# Fitting an antibody to a helical patch of mixed chemistry

How does an antibody grip a surface where small alanines and a tryptophan lie among charged side chains? It must cover the nonpolar patch while leaving each charge a partner or access to water. That is the problem at this largely helical site on a nuclear transport factor 2 family protein from Pseudonocardiaceae.

The target sequence, possibly one domain of the protein: MTGPDAVSVLAGFYDSYRSRNWSELAERTGPDAVWRQAASLPWAGEWKGADGFAAMMARIAECATLTVTGNRSTALGADGVLVEVDATFTARTSGRSLDTRVLELYRVRDGLVDGADAFYLDTHALAGLLAESAGPR

The starting antibody Fv: VH: QVQLQQPGTELVKPGASVKLSCKASGYTFTKIPIHWVKQRPGQGLEWIGHIDPRSGETNYNEKFKRMATLTVDKSSSTAYMQLSSLTSEDSAVYYCARGFSYSSKAFAYWGQGTSVTVSS VL: EIQMTQTTSSLSASLGDRVTISCRASQDIDLVLNWYQQKPDGTVKLLIYYAPLLSSGVPSRFSGSGSGTDYSLTISNLEQEDIATYFCQQGYSYPWTFGGGTKLEIK

Folding the sequences together gives this model.
Amino acid sequence: MTGPDAVSVLAGFYDSYRSRNWSELAERTGPDAVWRQAASLPWAGEWKGADGFAAMMARIAECATLTVTGNRSTALGADGVLVEVDATFTARTSGRSLDTRVLELYRVRDGLVDGADAFYLDTHALAGLLAESAGPR
Amino acid sequence: QVQLQQPGTELVKPGASVKLSCKASGYTFTKIPIHWVKQRPGQGLEWIGHIDPRSGETNYNEKFKRMATLTVDKSSSTAYMQLSSLTSEDSAVYYCARGFSYSSKAFAYWGQGTSVTVSS
Amino acid sequence: EIQMTQTTSSLSASLGDRVTISCRASQDIDLVLNWYQQKPDGTVKLLIYYAPLLSSGVPSRFSGSGSGTDYSLTISNLEQEDIATYFCQQGYSYPWTFGGGTKLEIK
């Protein structure tokens, strides 16, 4: 018997995240899972495992409010999922917003989420937004 | 359902030792470290240390290293903490706890605590 | 060793109030800051993970914030069941340490 398809595996992972069930999220995450983020952003680098995913989300929340305005998942063979995310980032320092798009290439292995690489439509604009000062000097 | 079961009370005499138990259920015991935490009456919490149940590897708060010993019994899914040479300052509630995952940096599940009273 | 300070040891508030409990670390702990609720019977529950992240089953009236050395827990619309002592804890470096606690009472 083969395991569940990659889109279903990722859906279960996101259901755990939406319900804030960190233990269940960890059970759905591979032990060597890695999230890779763009080098020009404050949450750059590699975030390992379920604890790394939580740390990454906390780092993003420190910098911005992220509002997902749309998403769509497409299977990439047996082991991958392309997630297209329409998002609004609102910088905490300035209160200004950027509407943008992020592609996430998820990996699935042995029925578990093995992480993702994130690709931003415009990292320059997003980094600029996040670097802006909120108030007078 | 993740559970960490601890006995409710222990009475011991000064200078004695006590071995506290923490029986785990509802998950694979060997996958996630067990931590121990001390709380004296009306006071805050102190981390004592943790043990990796698979390897038996331990990490202690230096403050407790000379009096606390952490062990596990894999076959019964039980963690133990032995406290040696007890004084009245060791009267406290002792909790066991575990995180969400192996590498978690928080205590997601707690036992009910064992109240240890050291008196003559 | 990283010292965690909760300067307010006890706090009284009315039902429906908004309260904020502060926690300060002796050095930057990079968001590795968790909050716990201890009920009068001794039961301990994780509320907040990694500064802003809610744990499962925690009501949305609880929220966490902060960065660097300064963190806070906010309870909006205070309810009777919120009578408890609240502890912060850093998991940034060993030995992991707790704040001294803030006991919340309802008038």

Binder residues carry H: or L: for the heavy or light chain, and target residues have no prefix. Numbering is sequential along each chain. Every structure here, and every gain or loss, is a computational estimate rather than a measurement.

At the outset, CDR-L2 lies against the target helix bearing D51, A54, A55 and A58, and reaches the loop at R20. CDR-L1 meets R59 and E62, while CDR-H3 covers W22 and S23.

## 1. L:31, L:52 and L:56

With L to I at position L:31, P to V at L:52 and S to R at L:56, does the antibody bind less or more avidly? More avidly, by prediction, and this variant becomes the incumbent, the design on which we build.

L:I31 keeps A58 but gives up R59 and E62, and L:V52 rests on A58 as the proline did. L:R56 retains the backbone hydrogen bond to R20 and adds contact with N21. Nearby, L:L54 reaches R20 and L:Y49 leaves W22. Fuller coverage of the target loop may help, but no substitution can be credited alone.

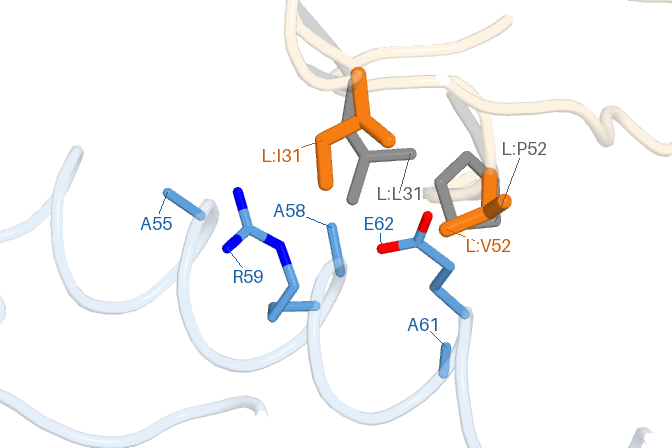
L to I at L:31 and P to V at L:52 beside A58, R59 and E62, with old side chains gray, new ones orange and target residues blue. Throughout, dashed lines are the polar contacts of just the one model drawn; only those that persist from model to model count as bonds in the text.

## 2. H:101 and L:53

Do S to H at position H:101 and L to W at L:53 favour or disfavour binding? They are predicted to disfavour it strongly.

In the incumbent, H:S101 grazes A26 and D51, while L:L53 nestles among W22, A54 and A58. Both replacements are larger, so crowding is plausible, but the variant has no reliable pose to show it.

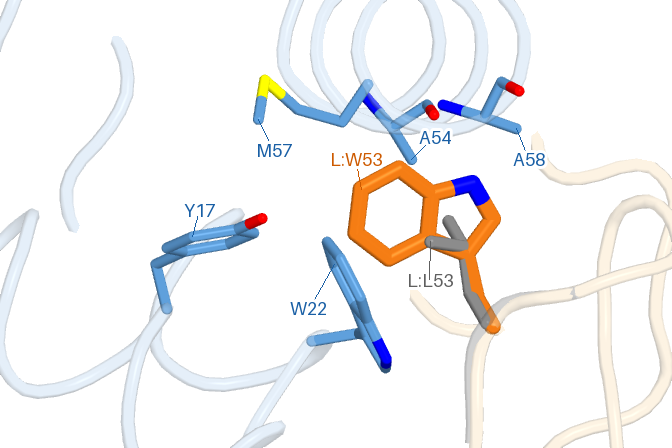
L to W at L:53, laid onto the incumbent's pose near W22, A54, M57 and A58.

## 3. L:50

Is a variant with Y to Q at position L:50 worse at binding than the incumbent? Yes, far worse, as computed.

The tyrosine hydrogen-bonds to D51 and spreads across D51, A54, A55 and A58. Glutamine keeps only A55. Although H:S103 and H:S104 pick up hydrogen bonds to D51 and L:Y49 regains W22, these apparently cannot replace a ring lying along the helix.

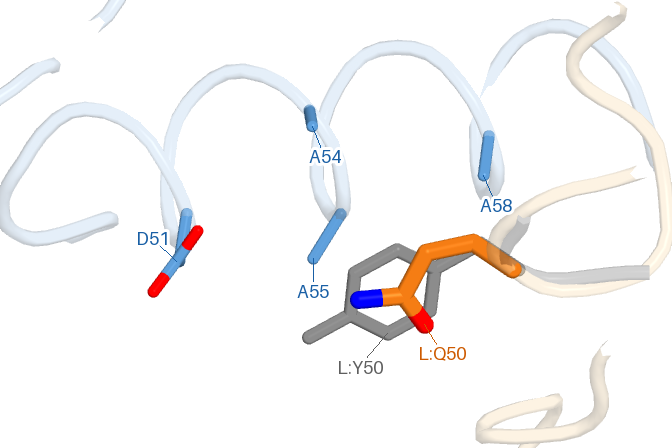
Y to Q at L:50, facing D51, A54, A55 and A58.

## 4. H:101

Is S to I at position H:101 worth synthesizing for tighter binding? No, it is expected to bind far worse.

The serine sits at the edge of A26 and D51, and the isoleucine variant cannot be placed with confidence. Such faint contacts do not explain the loss, though a branched hydrocarbon may fit poorly here or reshape CDR-H3.

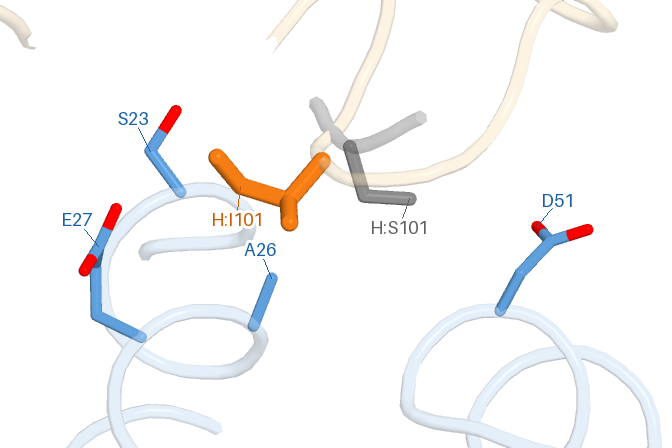
S to I at H:101, near S23, A26, E27 and D51.

## 5. H:103 and L:50

Would you expect less or more avid binding from S to Y at position H:103 with Y to E at L:50? Much less avid, the prediction says.

No dependable pose emerges. H:S103, which only skims D51, gains bulk, while L:50 trades its ring and hydrogen-bond donor for a negative charge. Repulsion from D51 is a reasonable suspicion.

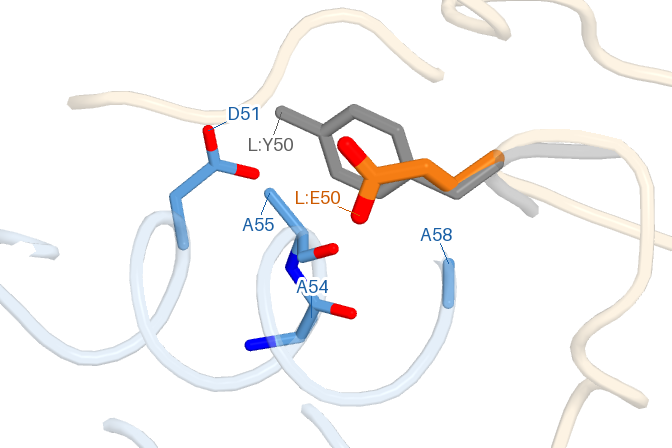
Y to E at L:50, overlaid on the incumbent's pose beside D51, A54, A55 and A58.

## 6. H:105, L:30 and L:53

Is binding favoured or disfavoured by K to S at position H:105, D to Q at L:30 and L to V at L:53? It is heavily disfavoured in the calculation.

This step removes a positive charge near D51, neutralizes the salt-bridge partner of R59 and shortens the leucine against W22, A54 and A58. Any of these could matter, and the variant's uncertain placement leaves the cause open.

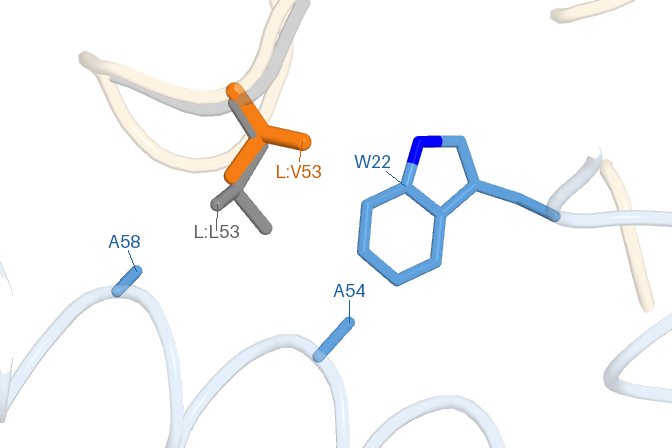
L to V at L:53, set onto the incumbent's pose by W22, A54 and A58.

## 7. H:100 and L:56

Do F to G at position H:100 and R to S at L:56 make a worse binder? Yes, one predicted to be far worse.

Glycine removes the ring covering W22 and S23, and serine replaces the arginine that reaches N21. Lost packing and a floppier CDR-H3 are possible reasons, with no trustworthy pose to confirm either.

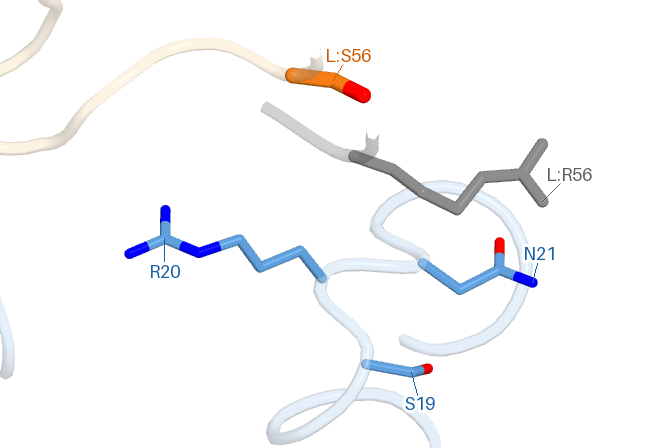
R to S at L:56, alongside S19, R20 and N21.

## 8. L:54 and L:56

For tighter binding, should we make L to F at position L:54 with R to P at L:56? No, computed binding falls sharply.

Both original residues use their backbones, L:L54 hydrogen-bonding to W22 and L:R56 to R20. Proline lacks an amide hydrogen and restricts the backbone, so it may disturb this arrangement, while phenylalanine may crowd R20. The variant's geometry remains unresolved.

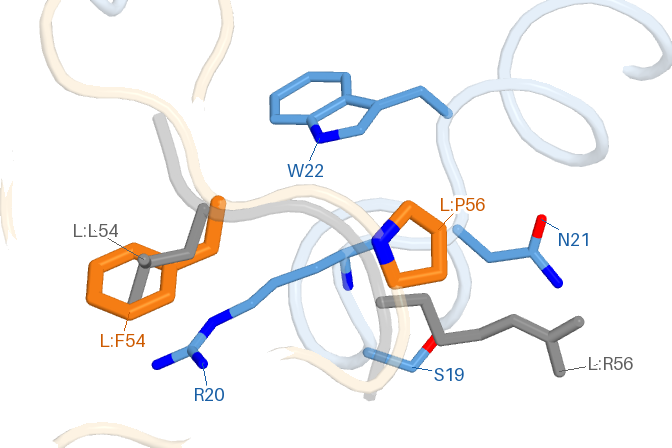
R to P at L:56 and L to F at L:54, laid onto the incumbent's pose near R20, N21 and W22.

## 9. H:100

Can you tell whether F to L at position H:100 gives less or more avid binding? Less avid, as modelled.

Leucine still touches W22 and S23, and H:R98 even gains a hydrogen bond to S23. The contacts alone do not explain the decline, but a flat aromatic ring may suit the tryptophan better than a branched chain does.

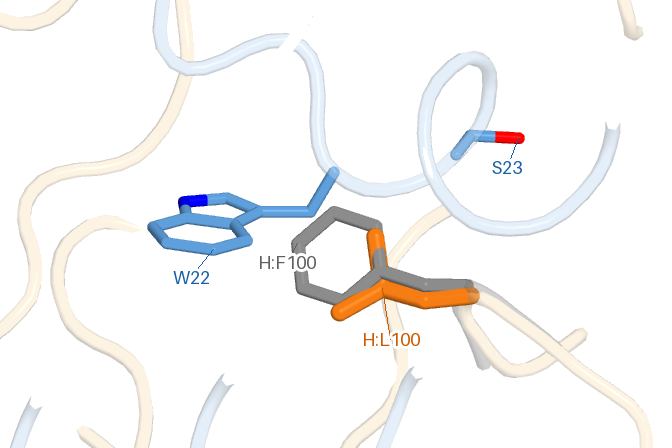
F to L at H:100, against W22 and S23.

## 10. L:52

Does V to W at position L:52 favour or disfavour binding? It favours predicted binding, and the variant becomes the incumbent.

Valine reaches only A58. Tryptophan keeps that contact and extends to A61, E62 and the loop residue R92, while L:L53 gains M57. There appears to be room here for a broad ring, which can cover both alanine and the hydrocarbon stems of charged side chains.

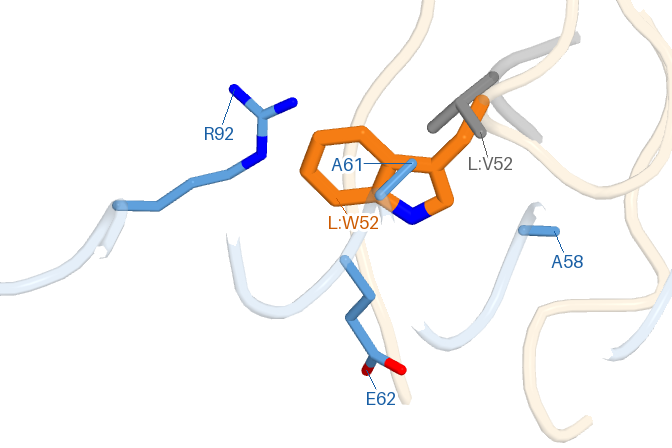
V to W at L:52, with A58, A61, E62 and R92.

## 11. L:49 and L:50

Is binding worse after Y to N at position L:49 and Y to F at L:50? Yes, the estimate is far worse.

Both tyrosines' hydrogen bonds to D51 disappear. Framework residue L:N49 leaves A54 and finds no lasting partner, L:F50 holds only A54 and A55, and L:L53 loses M57. New hydrogen bonds from H:S104 to D51 and L:S67 to E62 seem insufficient compensation.

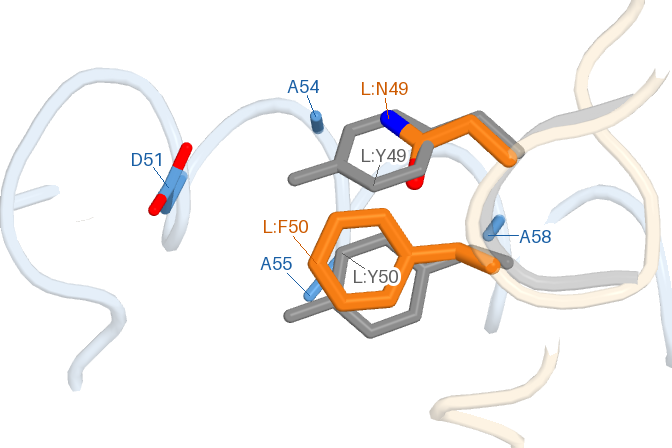
Y to F at L:50 and Y to N at L:49, near D51, A54, A55 and A58.

## 12. L:50 and L:54

Is Y to L at position L:50 with L to V at L:54 worth making for a tighter grip? No, we expect much weaker binding.

L:L50 covers the alanines but abandons D51, which turns to H:S101 and H:S104. L:V54 stays against R20 but loses the backbone bond to W22, and L:L53 slips off M57. Covering the alanines may not be enough, although either substitution could drive the loss.

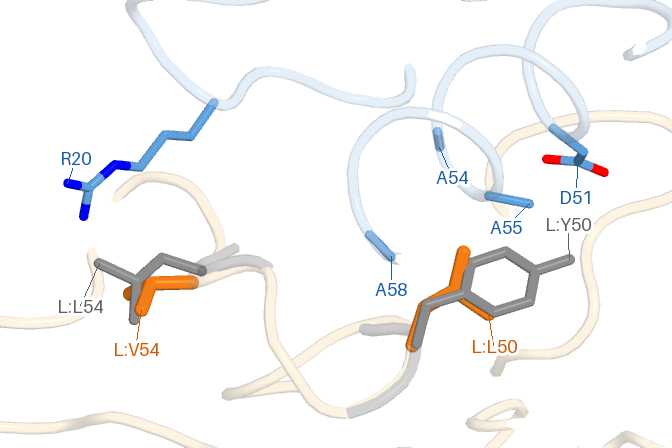
Y to L at L:50 and L to V at L:54, with R20, D51, A54, A55 and A58.

## 13. H:100 and H:103

Does the antibody bind less or more avidly with F to H at position H:100 and S to D at H:103? Far less avidly, by computation.

Histidine offers W22 and S23 a more polar ring, and aspartate puts a negative charge where serine brushes D51. Both look unfavourable, but without a credible pose this remains inference.

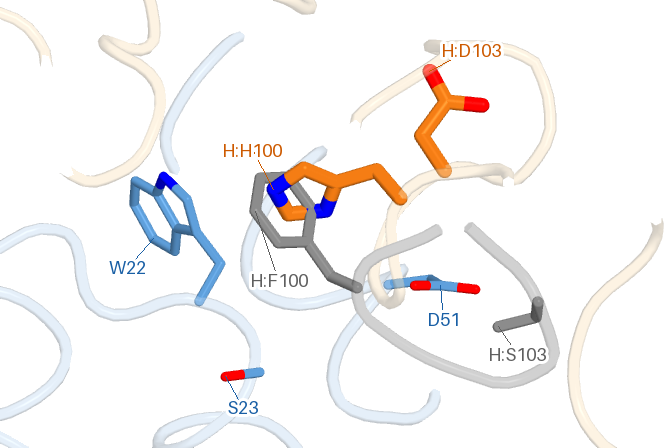
F to H at H:100 and S to D at H:103, near W22, S23 and D51.

## 14. L:49 and L:55

What about Y to F at position L:49 with S to D at L:55: is binding favoured or disfavoured? Favoured, in the prediction, and both substitutions enter the incumbent.

L:F49 gives up the hydrogen bond to D51, keeps A54 and gains W22. D51 now forms a salt bridge with H:K105, perhaps a better partner than the departed hydroxyl. L:D55, like the serine, only skirts R20 and W22, though its charge might attract R20. The two contributions cannot be separated.

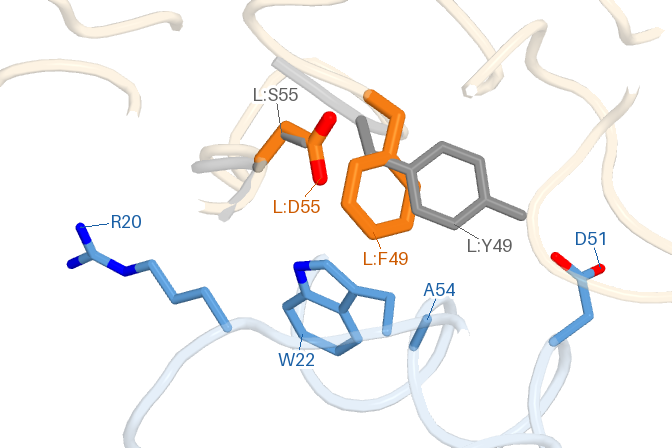
Y to F at L:49 and S to D at L:55, beside R20, W22, D51 and A54.

## 15. H:98, H:100 and H:104

Is a variant with R to L at position H:98, F to S at H:100 and S to G at H:104 worse than the incumbent? Yes, its modelled binding is far worse.

H:98 loses its faint touch on S23, H:100 releases W22 and S23, and H:104 remains marginal to D51. H:Y109 also leaves S23, and the H:K105 salt bridge breaks. H:Y102 moves onto W22 and S23 and L:I31 reaches E62, but the rearranged interface seems a poor replacement.

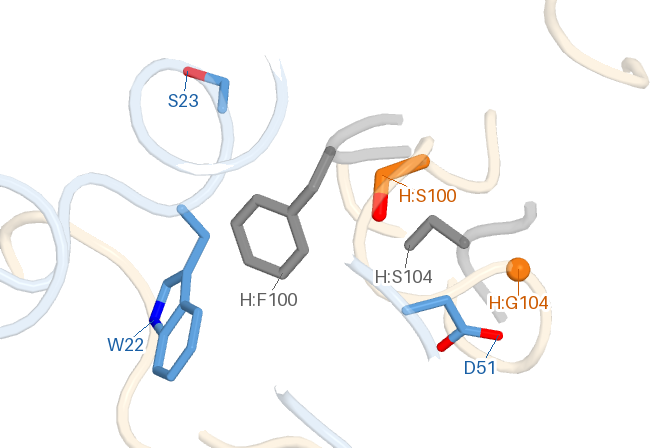
F to S at H:100 and S to G at H:104, with W22, S23 and D51.

## 16. L:52, L:54 and L:56

Would you synthesize W to P at position L:52, L to E at L:54 and R to S at L:56 to tighten binding? No, the combination is predicted to bind worse.

Proline retreats from A61, E62 and R92 to A58, and serine keeps R20 but loses N21. L:E54 retains the backbone bond to W22 and adds a salt bridge to R20, yet L:F49, L:Y50 and L:L53 lose A54, A58 and M57 respectively. The lost packing plausibly outweighs the new charge pair.

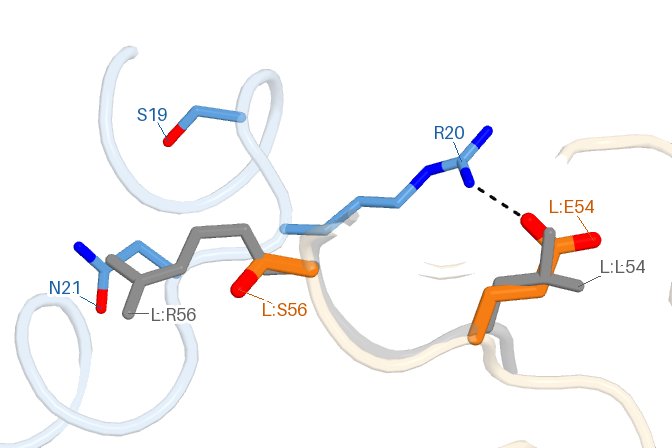
R to S at L:56 and L to E at L:54, alongside S19, R20 and N21.

## What this target asks of a binder

The best design is the incumbent from step 14, with predicted binding far better than at the start. It carries L:I31, L:F49, L:W52, L:D55 and L:R56 with an unchanged heavy chain.

Its sequence: VH: QVQLQQPGTELVKPGASVKLSCKASGYTFTKIPIHWVKQRPGQGLEWIGHIDPRSGETNYNEKFKRMATLTVDKSSSTAYMQLSSLTSEDSAVYYCARGFSYSSKAFAYWGQGTSVTVSS VL: EIQMTQTTSSLSASLGDRVTISCRASQDIDIVLNWYQQKPDGTVKLLIFYAWLLDRGVPSRFSGSGSGTDYSLTISNLEQEDIATYFCQQGYSYPWTFGGGTKLEIK

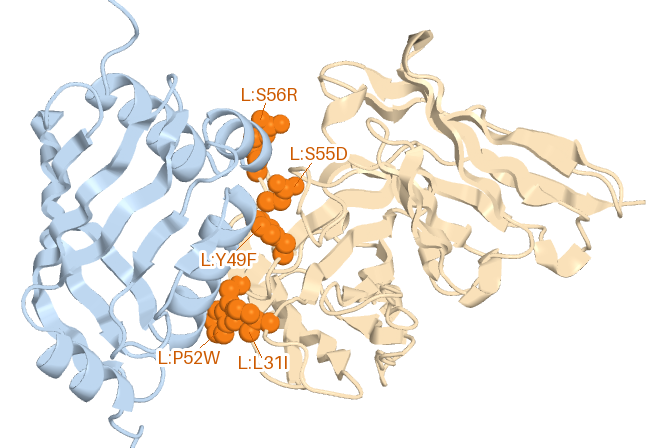
The whole final complex, with the target pale blue, the binder pale orange and side chains that differ from the start as orange spheres.

The predictions favour broad aromatic coverage of the alanine-rich helix: tyrosine at L:50, which also hydrogen-bonds to D51, and tryptophan at L:52. Over W22 and S23 they prefer phenylalanine at H:100. Each of these choices has support from a single substitution.

Less directly, they favour phenylalanine at L:49 and leucine at L:53 against W22 and A54, with L:L54 and L:R56 holding backbone bonds to W22 and R20. The best model also pairs H:K105 with D51, L:D30 with R59 and H:Y109 with S23.

They argue against replacing L:Y50 or H:F100 and against enlarging H:S101. More tentatively, they discourage acids near D51, resizing L:L53 and proline at L:56. On this surface, a new hydrogen bond or salt bridge is not expected to repay the loss of a well-placed ring.